Antibody substitutions against a DUF2007 protein

The target, a DUF2007 domain-containing protein from Pleurocapsales: MSWIVVRTTQARWEAELMQQILAAYDIPSRVVDIGTGVYCGQGSQAALQVRSQDQWTALLLLSSPEDEN

The starting antibody Fv, numbered sequentially along each chain: VH: DVQLQESGPGLVKPSQSLSLTCTVTGYSLTSYELLNWIRQFPGNKLEWMGYIDYNYDYYYNPSLKSRISITRDTSKNQFFLQLNSVTTEDTATYYCAIAAEGNVYWGQGTLVTVSA VL: DIVLTQSPTIMSVSPGEKVTLTCSASSSIGSVYLYWYQQKPGSSPKVWIYSASKRMSGVPARFSGSGSGTSYSLTISSMEAEDAASYFCLQNYEWPPTFGGGTKLELK

The predicted pose of the binder on its target:
């Protein structure tokens, strides 16, 4: 089972919000610091990772605003 | 405007290999996409053949495991399907697909007929 | 492999009628992993519904999806001519992803 990136963010808190969205749908995810955000003073850049089988579902869920059709 | 286009021979003889190319335009494959192949048989049944990820880890349908290979060439913005030892039962329309930028994109499909 | 069974195989419907298409799974799946595809003749399949109930952008509001466990449905509240197509369910809960056999929806 591979963990792969579904989103990168400028700050860790953004990825953590997306992680909460995925958790509401029982999709496992993890947030990994990618080390570049320290220079901007807003926290580190982060990657939100999911299992490879979950990527399409996660990408669609995260791209859909909370107002559903 | 992301587009995918399948290309390759439309006719393949039994016992040979089927080789297809998916060319992606309007989007660069240097990102985190899964690179998928799907086929549709006469009679409309669909089969997810497999995918590879950006780490070159591959996930193939067990029904095809020993015969299938999916590879990529990011410098050409392309990825490829090879299916070995084909039979007439491999006659199908072959599609490539990715998810990117909040959408799912399929190619138009290419028919491959396996016939003597 | 999880087997998805769709019924009916072919359905003829008059304009304005309510349509319900079903998809049965051989074992329980997480509904977030249930997709519906629409395919018109000569075109590739398109994701229509994801996560059992969520419409893709551009899908008319007359389409809705529901279900959980082993039983899922796609409903069209009022049939339109452009809705004539084949509809496939797909599960991506367990490897490999599998499609249902499809339902061909025809305008009567």

The site combines a helical stretch, including target Gln55, Trp56, Thr57 and Leu60, with the target's N-terminal segment and a patch at its Tyr25 and Ile27. All structures and changes in binding below are computed, not measured. Each mutant is built on and compared with the baseline, the best design so far.

1. What follows from heavy-chain Y32G, E101D and G102D? The mutant is a far poorer predicted binder. Heavy-chain Tyr32 lay against target Val5 and Thr8, while Gly102 in CDR-H3 skimmed the target helix. Aspartate may fit badly there, but no reliable model of the complex emerges to show it.

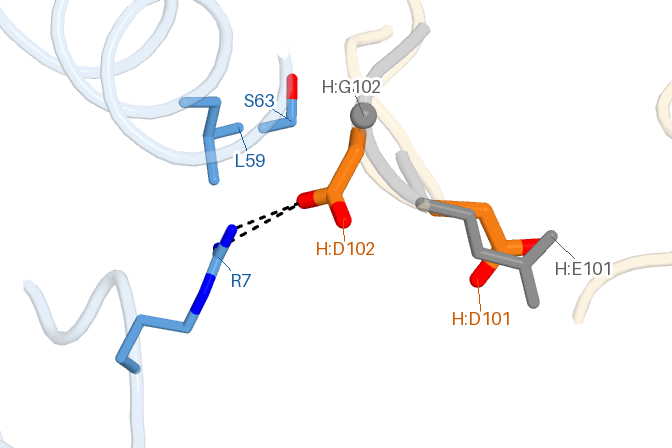
Heavy-chain E101D and G102D (old side chains gray, new orange) with target Arg7, Leu59 and Ser63 (blue). These views use one predicted model apiece and draw its polar contacts as dashes; a bond that most other predictions lack is treated as absent in the text.

2. How does heavy-chain V104I fare? It is predicted to bind better and becomes the baseline. This CDR-H3 position rests against target Trp56 and Leu60 before and after, so isoleucine's extra carbon probably fills the same hydrophobic space more fully.

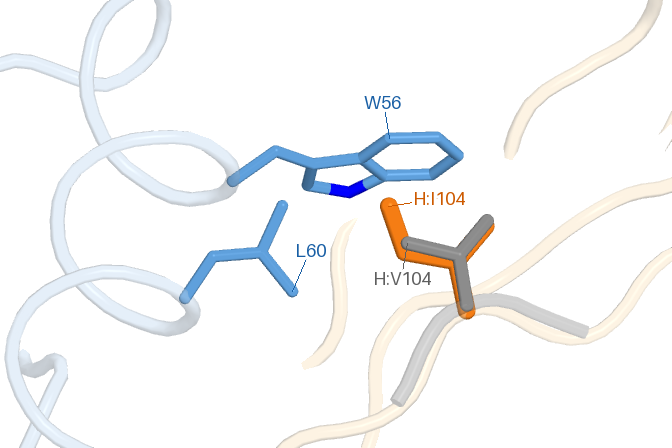
Heavy-chain V104I with target Trp56 and Leu60.

3. What about heavy-chain D57S and I98F with light-chain M56D? This mutant is predicted to bind far worse. Both heavy-chain positions had only marginal contact, whereas light-chain Met56 covered target Leu60, which aspartate hardly reaches. Putting a charge beside that leucine is a plausible cause.

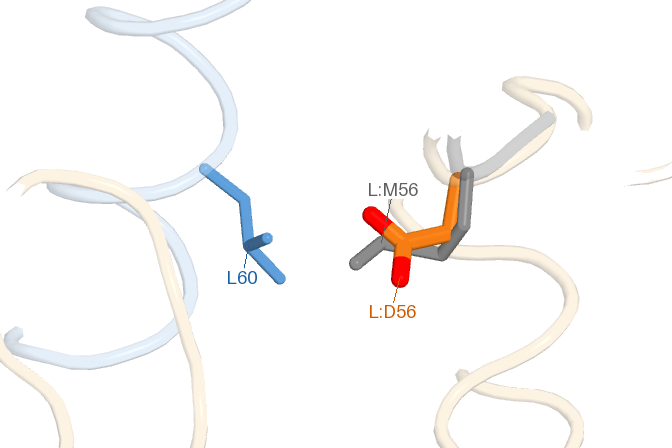
Light-chain M56D with target Leu60.

4. What comes of heavy-chain L34V, Y59S and A99G? The result is a poorer predicted binder. Valine keeps target Gln55 but gives up target Ile4 and Ser52, serine loses the hydrogen bonds to target Ser2, and glycine loosens the packing against target Trp56. Any of these losses could contribute.

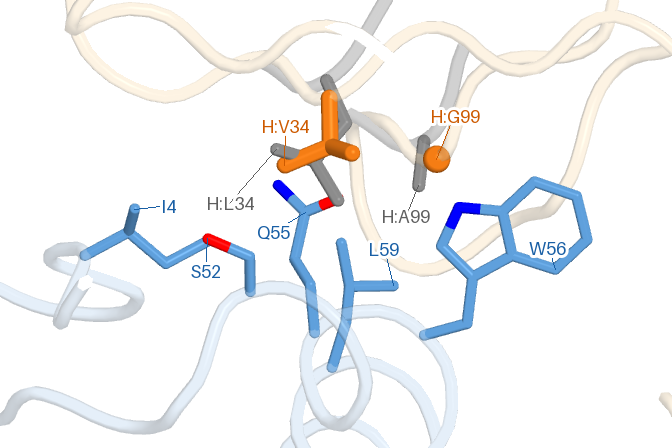
Heavy-chain L34V and A99G with target Ile4, Ser52, Gln55 and Trp56.

5. How do heavy-chain L34F and I104H do alongside light-chain S57N? They give a far poorer predicted binder, with no dependable placement on the target. The leucine sat among target Ile4, Ser52 and Gln55, where phenylalanine may be too bulky. Histidine also brings a polar ring to the hydrophobic spot isoleucine filled.

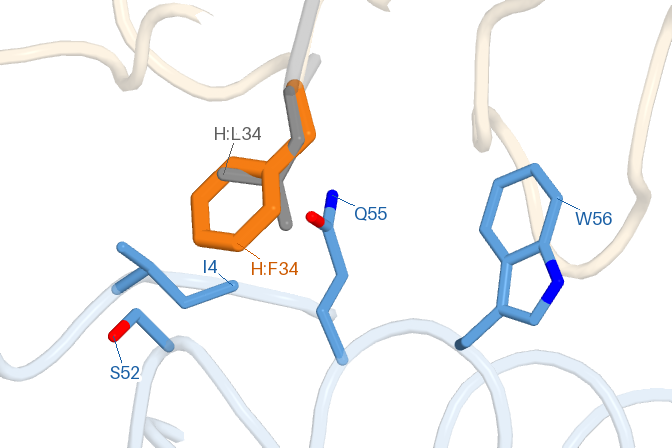
Heavy-chain L34F with target Ile4, Ser52, Gln55 and Trp56.

6. What does heavy-chain Y32G do alone? It is predicted to bind about as well, and the baseline stands. Contact with target Val5 goes, but the backbone hydrogen bond to target Gln55 survives. The ring seems dispensable, which casts suspicion on the CDR-H3 substitutions in the first mutant.

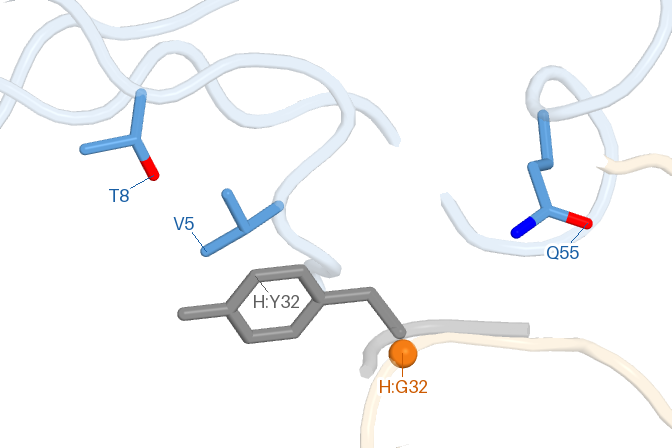
Heavy-chain Y32G with target Val5, Thr8 and Gln55.

7. And heavy-chain A99W and G102W with light-chain V32I? The mutant is predicted to bind far worse, and its placement is uncertain. The small CDR-H3 residues lay close to target Trp56 and Leu60, probably leaving little room for tryptophans. The light-chain substitution, beside target Tyr25 and Ile27, cannot be judged separately.

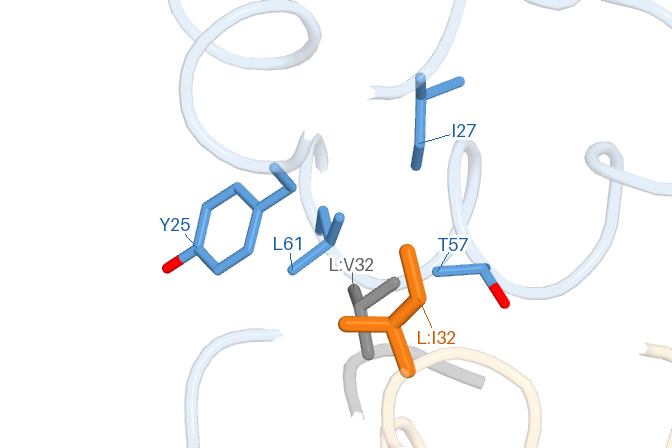
Light-chain V32I with target Tyr25, Ile27, Thr57 and Leu61.

8. What is the effect of heavy-chain Y59S by itself? Predicted binding is essentially unchanged, and the substitution is not kept. This CDR-H2 tyrosine touched target Met1 and hydrogen-bonded to target Ser2, and serine does neither. Those contacts with the target's tip appear to add little.

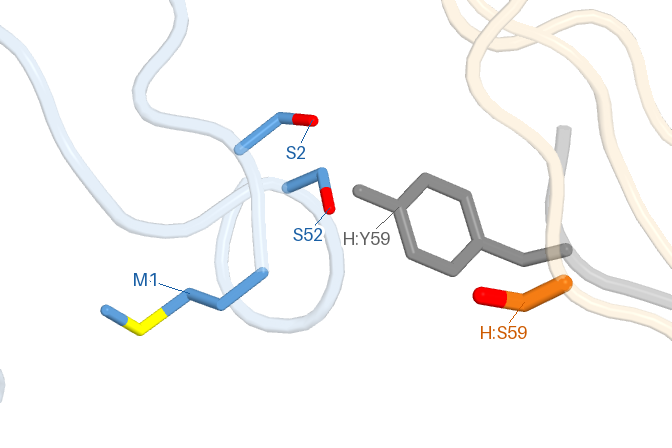
Heavy-chain Y59S with target Met1, Ser2 and Ser52.

9. What happens with heavy-chain L34V and D57Y plus light-chain Y33Q? This is a far poorer predicted binder. Valine again gives up target Ile4 and Ser52, while the new tyrosine meets target Ser2. Light-chain Gln33 hydrogen-bonds to target Asp54 and Thr57 but lacks the old ring's packing, which polar contacts may not replace.

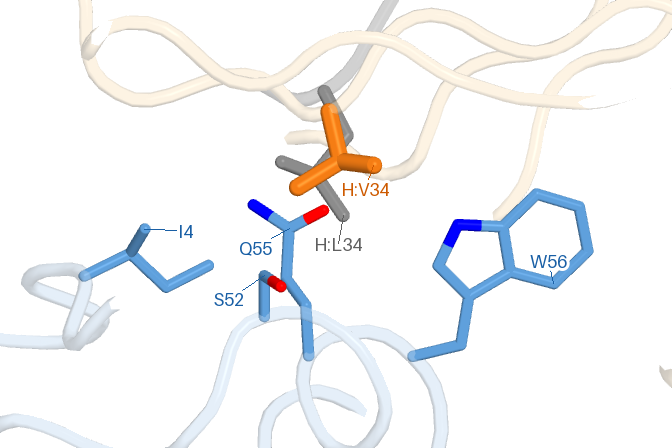
Heavy-chain L34V with target Ile4, Ser52, Gln55 and Trp56.

10. Where do heavy-chain Y54L and Y59K with light-chain Y93N lead? The mutant is predicted to bind much like the baseline, which stays. The heavy-chain tyrosines' contacts with target Met1, Ser2, Ile4 and Val5 disappear, and the light-chain position still only grazes target Gln53. The N-terminal edge again looks tolerant.

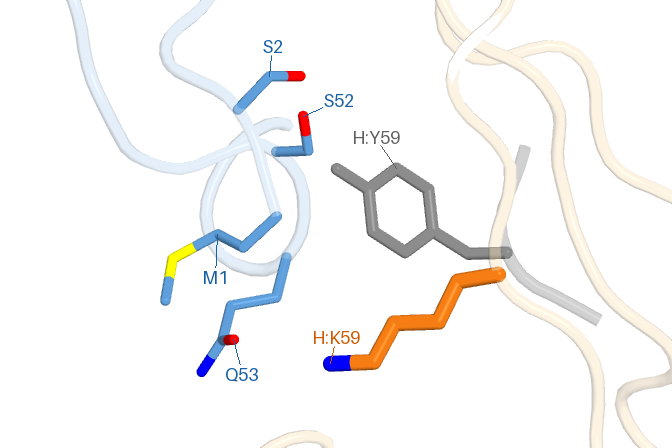
Heavy-chain Y59K with target Met1, Ser2, Ser52 and Gln53.

11. How about heavy-chain L34Y and Y51W with light-chain Y93F? A far poorer predicted binder results, without a trustworthy model of the complex. Heavy-chain Tyr51 hydrogen-bonded to target Ser52, which heavy-chain Leu34 also touched. Enlarging both may crowd that spot, echoing the mutant that carried heavy-chain L34F.

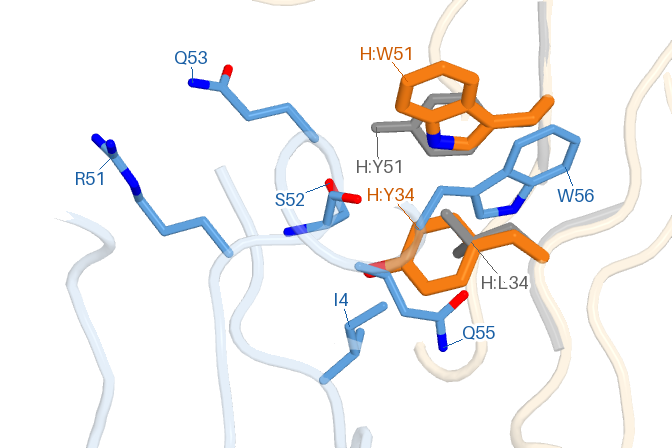
Heavy-chain L34Y and Y51W, overlaid on the baseline's pose, with target Ile4, Ser52, Gln53 and Gln55.

12. What do heavy-chain N55D and light-chain G30N and V32A bring? The mutant is a better predicted binder, and all three are carried forward. Light-chain Asn30 gains a hydrogen bond to the backbone of target Tyr25. Alanine keeps target Tyr25 but releases target Ile27, and light-chain Tyr33 now settles against target Ile27 and Thr57. Since heavy-chain Asp55 makes no lasting contact, a closer CDR-L1 fit is the likelier explanation.

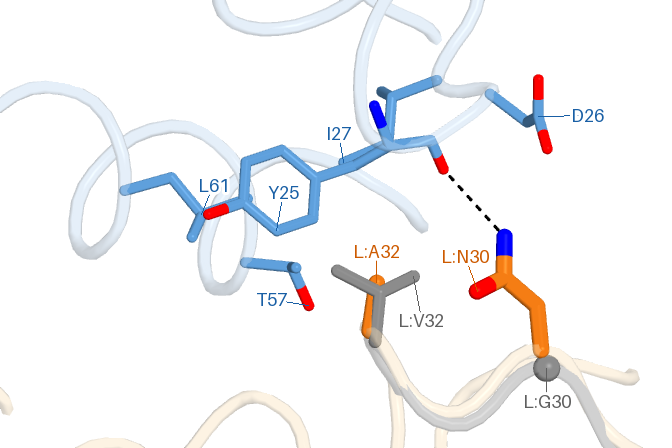
Light-chain G30N and V32A with target Tyr25, Asp26, Ile27 and Thr57.

13. What of heavy-chain L34V and A100V with light-chain P97F? This mutant is predicted to bind better and becomes the baseline. Phenylalanine in CDR-L3 reaches target Gln53, where proline had no stable contact, and light-chain Asn92 shifts its hydrogen bond from target Gln53 to Thr57. Heavy-chain Val34 retains only target Gln55, and heavy-chain Val100 stays off the target. The new ring may drive the gain, though it is not tested alone.

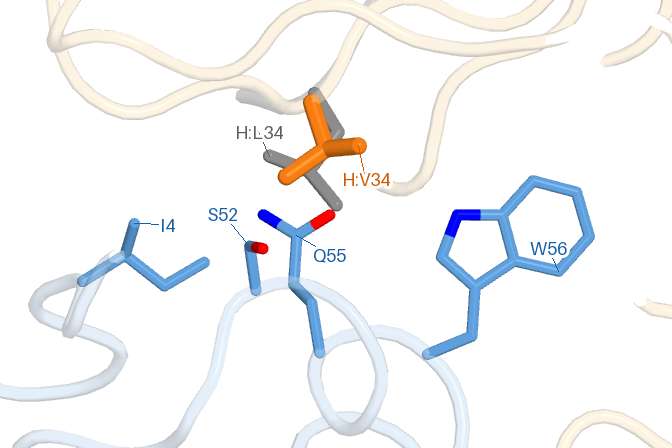
Heavy-chain L34V with target Ile4, Ser52, Gln55 and Trp56.

14. How do light-chain Y35W, S51G and F97D turn out? The mutant is predicted to bind far worse. Tryptophan lies against the helix but loses tyrosine's hydrogen bonds to target Thr57, aspartate abandons target Gln53, and glycine removes only faint contacts. Added bulk apparently cannot offset these losses.

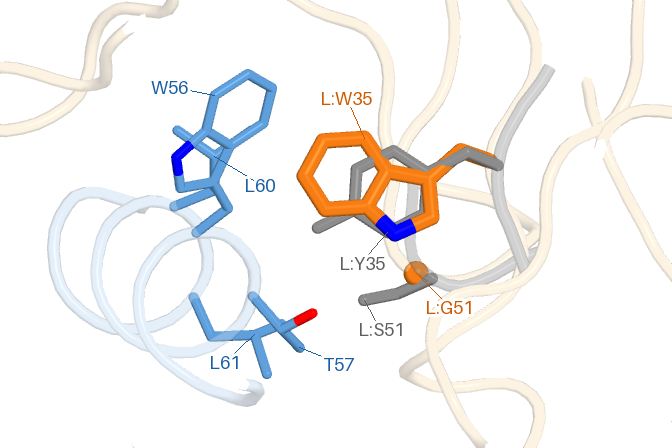
Light-chain Y35W and S51G with target Trp56, Thr57, Leu60 and Leu61.

15. What results from heavy-chain Y59H with light-chain Y33H and Y35Q? It is a poorer predicted binder. Light-chain His33 loses target Asp54 while bonding to target Thr57, and light-chain Gln35 trades target Thr57 and Leu60 for a hydrogen bond to target Trp56. Heavy-chain position 59 tolerated earlier changes, so the CDR-L1 pair seems more likely responsible.

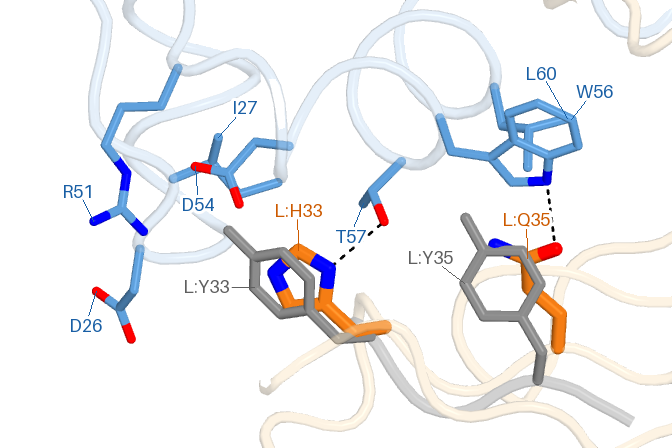
Light-chain Y33H and Y35Q with target Ile27, Asp54, Trp56, Thr57 and Leu60.

16. And heavy-chain D53Y, D55T and I104W? They make a far poorer predicted binder. Tyrosine exchanges aspartate's contacts with target Ser2 and Ser52 for target Ile4, and heavy-chain Tyr32 loses its hold on target Val5 and Gln55. Tryptophan still meets target Trp56 and Leu60, but the larger rings may push the heavy chain out of position.

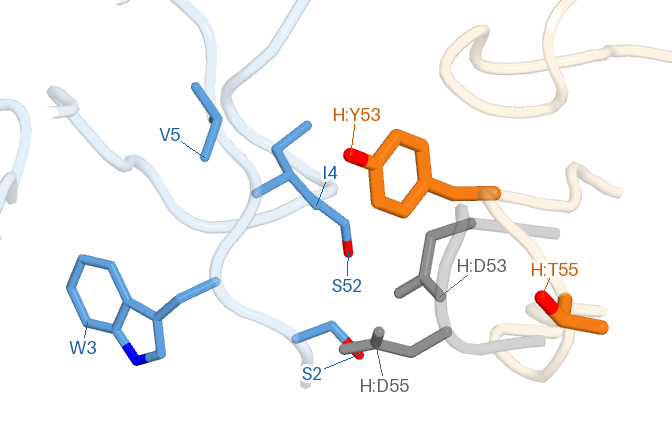
Heavy-chain D53Y and D55T with target Ser2, Trp3, Ile4 and Ser52.

17. How does the antibody respond to heavy-chain Y51S and D53H with light-chain Y35L? It is predicted to bind far worse. Serine loses target Ser52, although histidine takes over the hydrogen bond. Leucine forms no bond to target Thr57 and scarcely reaches target Leu60, again suggesting that light-chain Tyr35 matters.

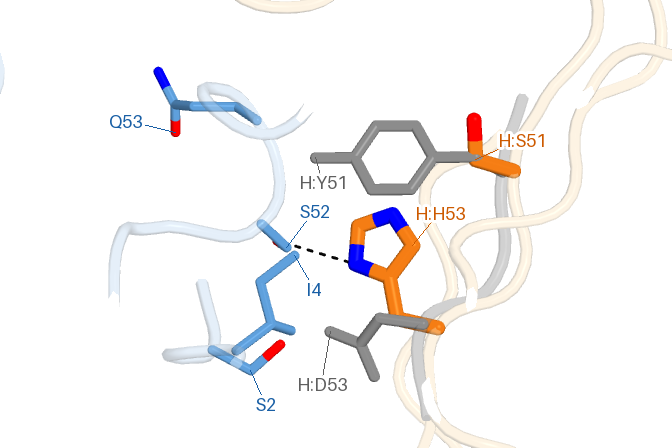
Heavy-chain Y51S and D53H with target Ser2, Ile4, Ser52 and Gln53.

18. What does heavy-chain Y32G do on the present baseline? It is about equal as a predicted binder and is not kept. As before, packing against target Val5 vanishes while the bond to target Gln55, which needs only the antibody's backbone, persists.

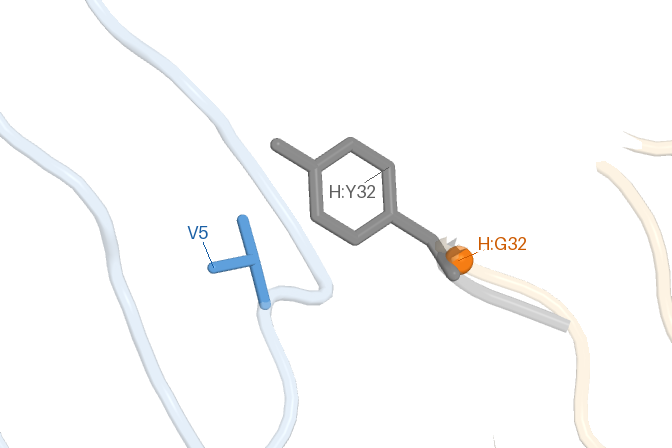
Heavy-chain Y32G with target Val5.

The best design is mutant 13, a far better predicted binder than the start, with a confidently modelled interface. It carries heavy-chain L34V, N55D, A100V and V104I and light-chain G30N, V32A and P97F.

Its sequence: VH: DVQLQESGPGLVKPSQSLSLTCTVTGYSLTSYEVLNWIRQFPGNKLEWMGYIDYDYDYYYNPSLKSRISITRDTSKNQFFLQLNSVTTEDTATYYCAIAVEGNIYWGQGTLVTVSA VL: DIVLTQSPTIMSVSPGEKVTLTCSASSSINSAYLYWYQQKPGSSPKVWIYSASKRMSGVPARFSGSGSGTSYSLTISSMEAEDAASYFCLQNYEWPFTFGGGTKLELK

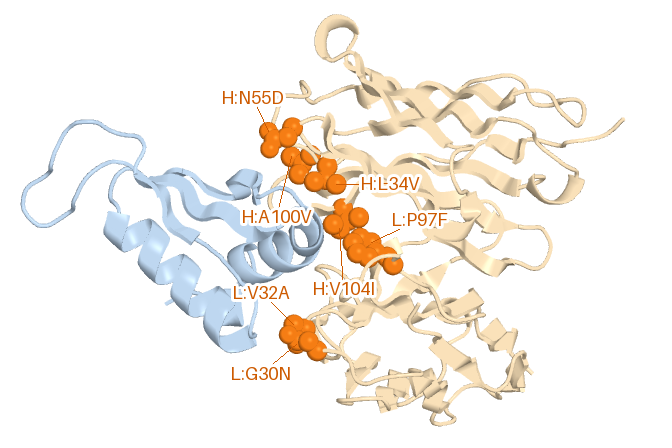
The final complex, with the target pale blue, the antibody pale orange and side chains that differ from the start as orange spheres.

The predictions favor close hydrophobic cover of target Trp56 and Leu60, with isoleucine at heavy-chain 104, the only gain isolated by a single substitution. Grouped substitutions suggest keeping small residues at heavy-chain 99 and 102, an aliphatic one at heavy-chain 34, methionine at light-chain 56, and heavy-chain Tyr51 and Asp53 beside target Ser52. They also favor light-chain Tyr33 and Tyr35, which combine packing with hydrogen bonds to target Asp54 and Thr57, light-chain Asn30 and Ala32 beside target Tyr25, and light-chain Phe97 against target Gln53.

The rings at heavy-chain 32, 54 and 59 appear optional. The predictions disfavor combinations that put bulky rings at heavy-chain 34, 99, 102 or 104, place aspartate at light-chain 56 or 97, or replace light-chain Tyr33 or Tyr35.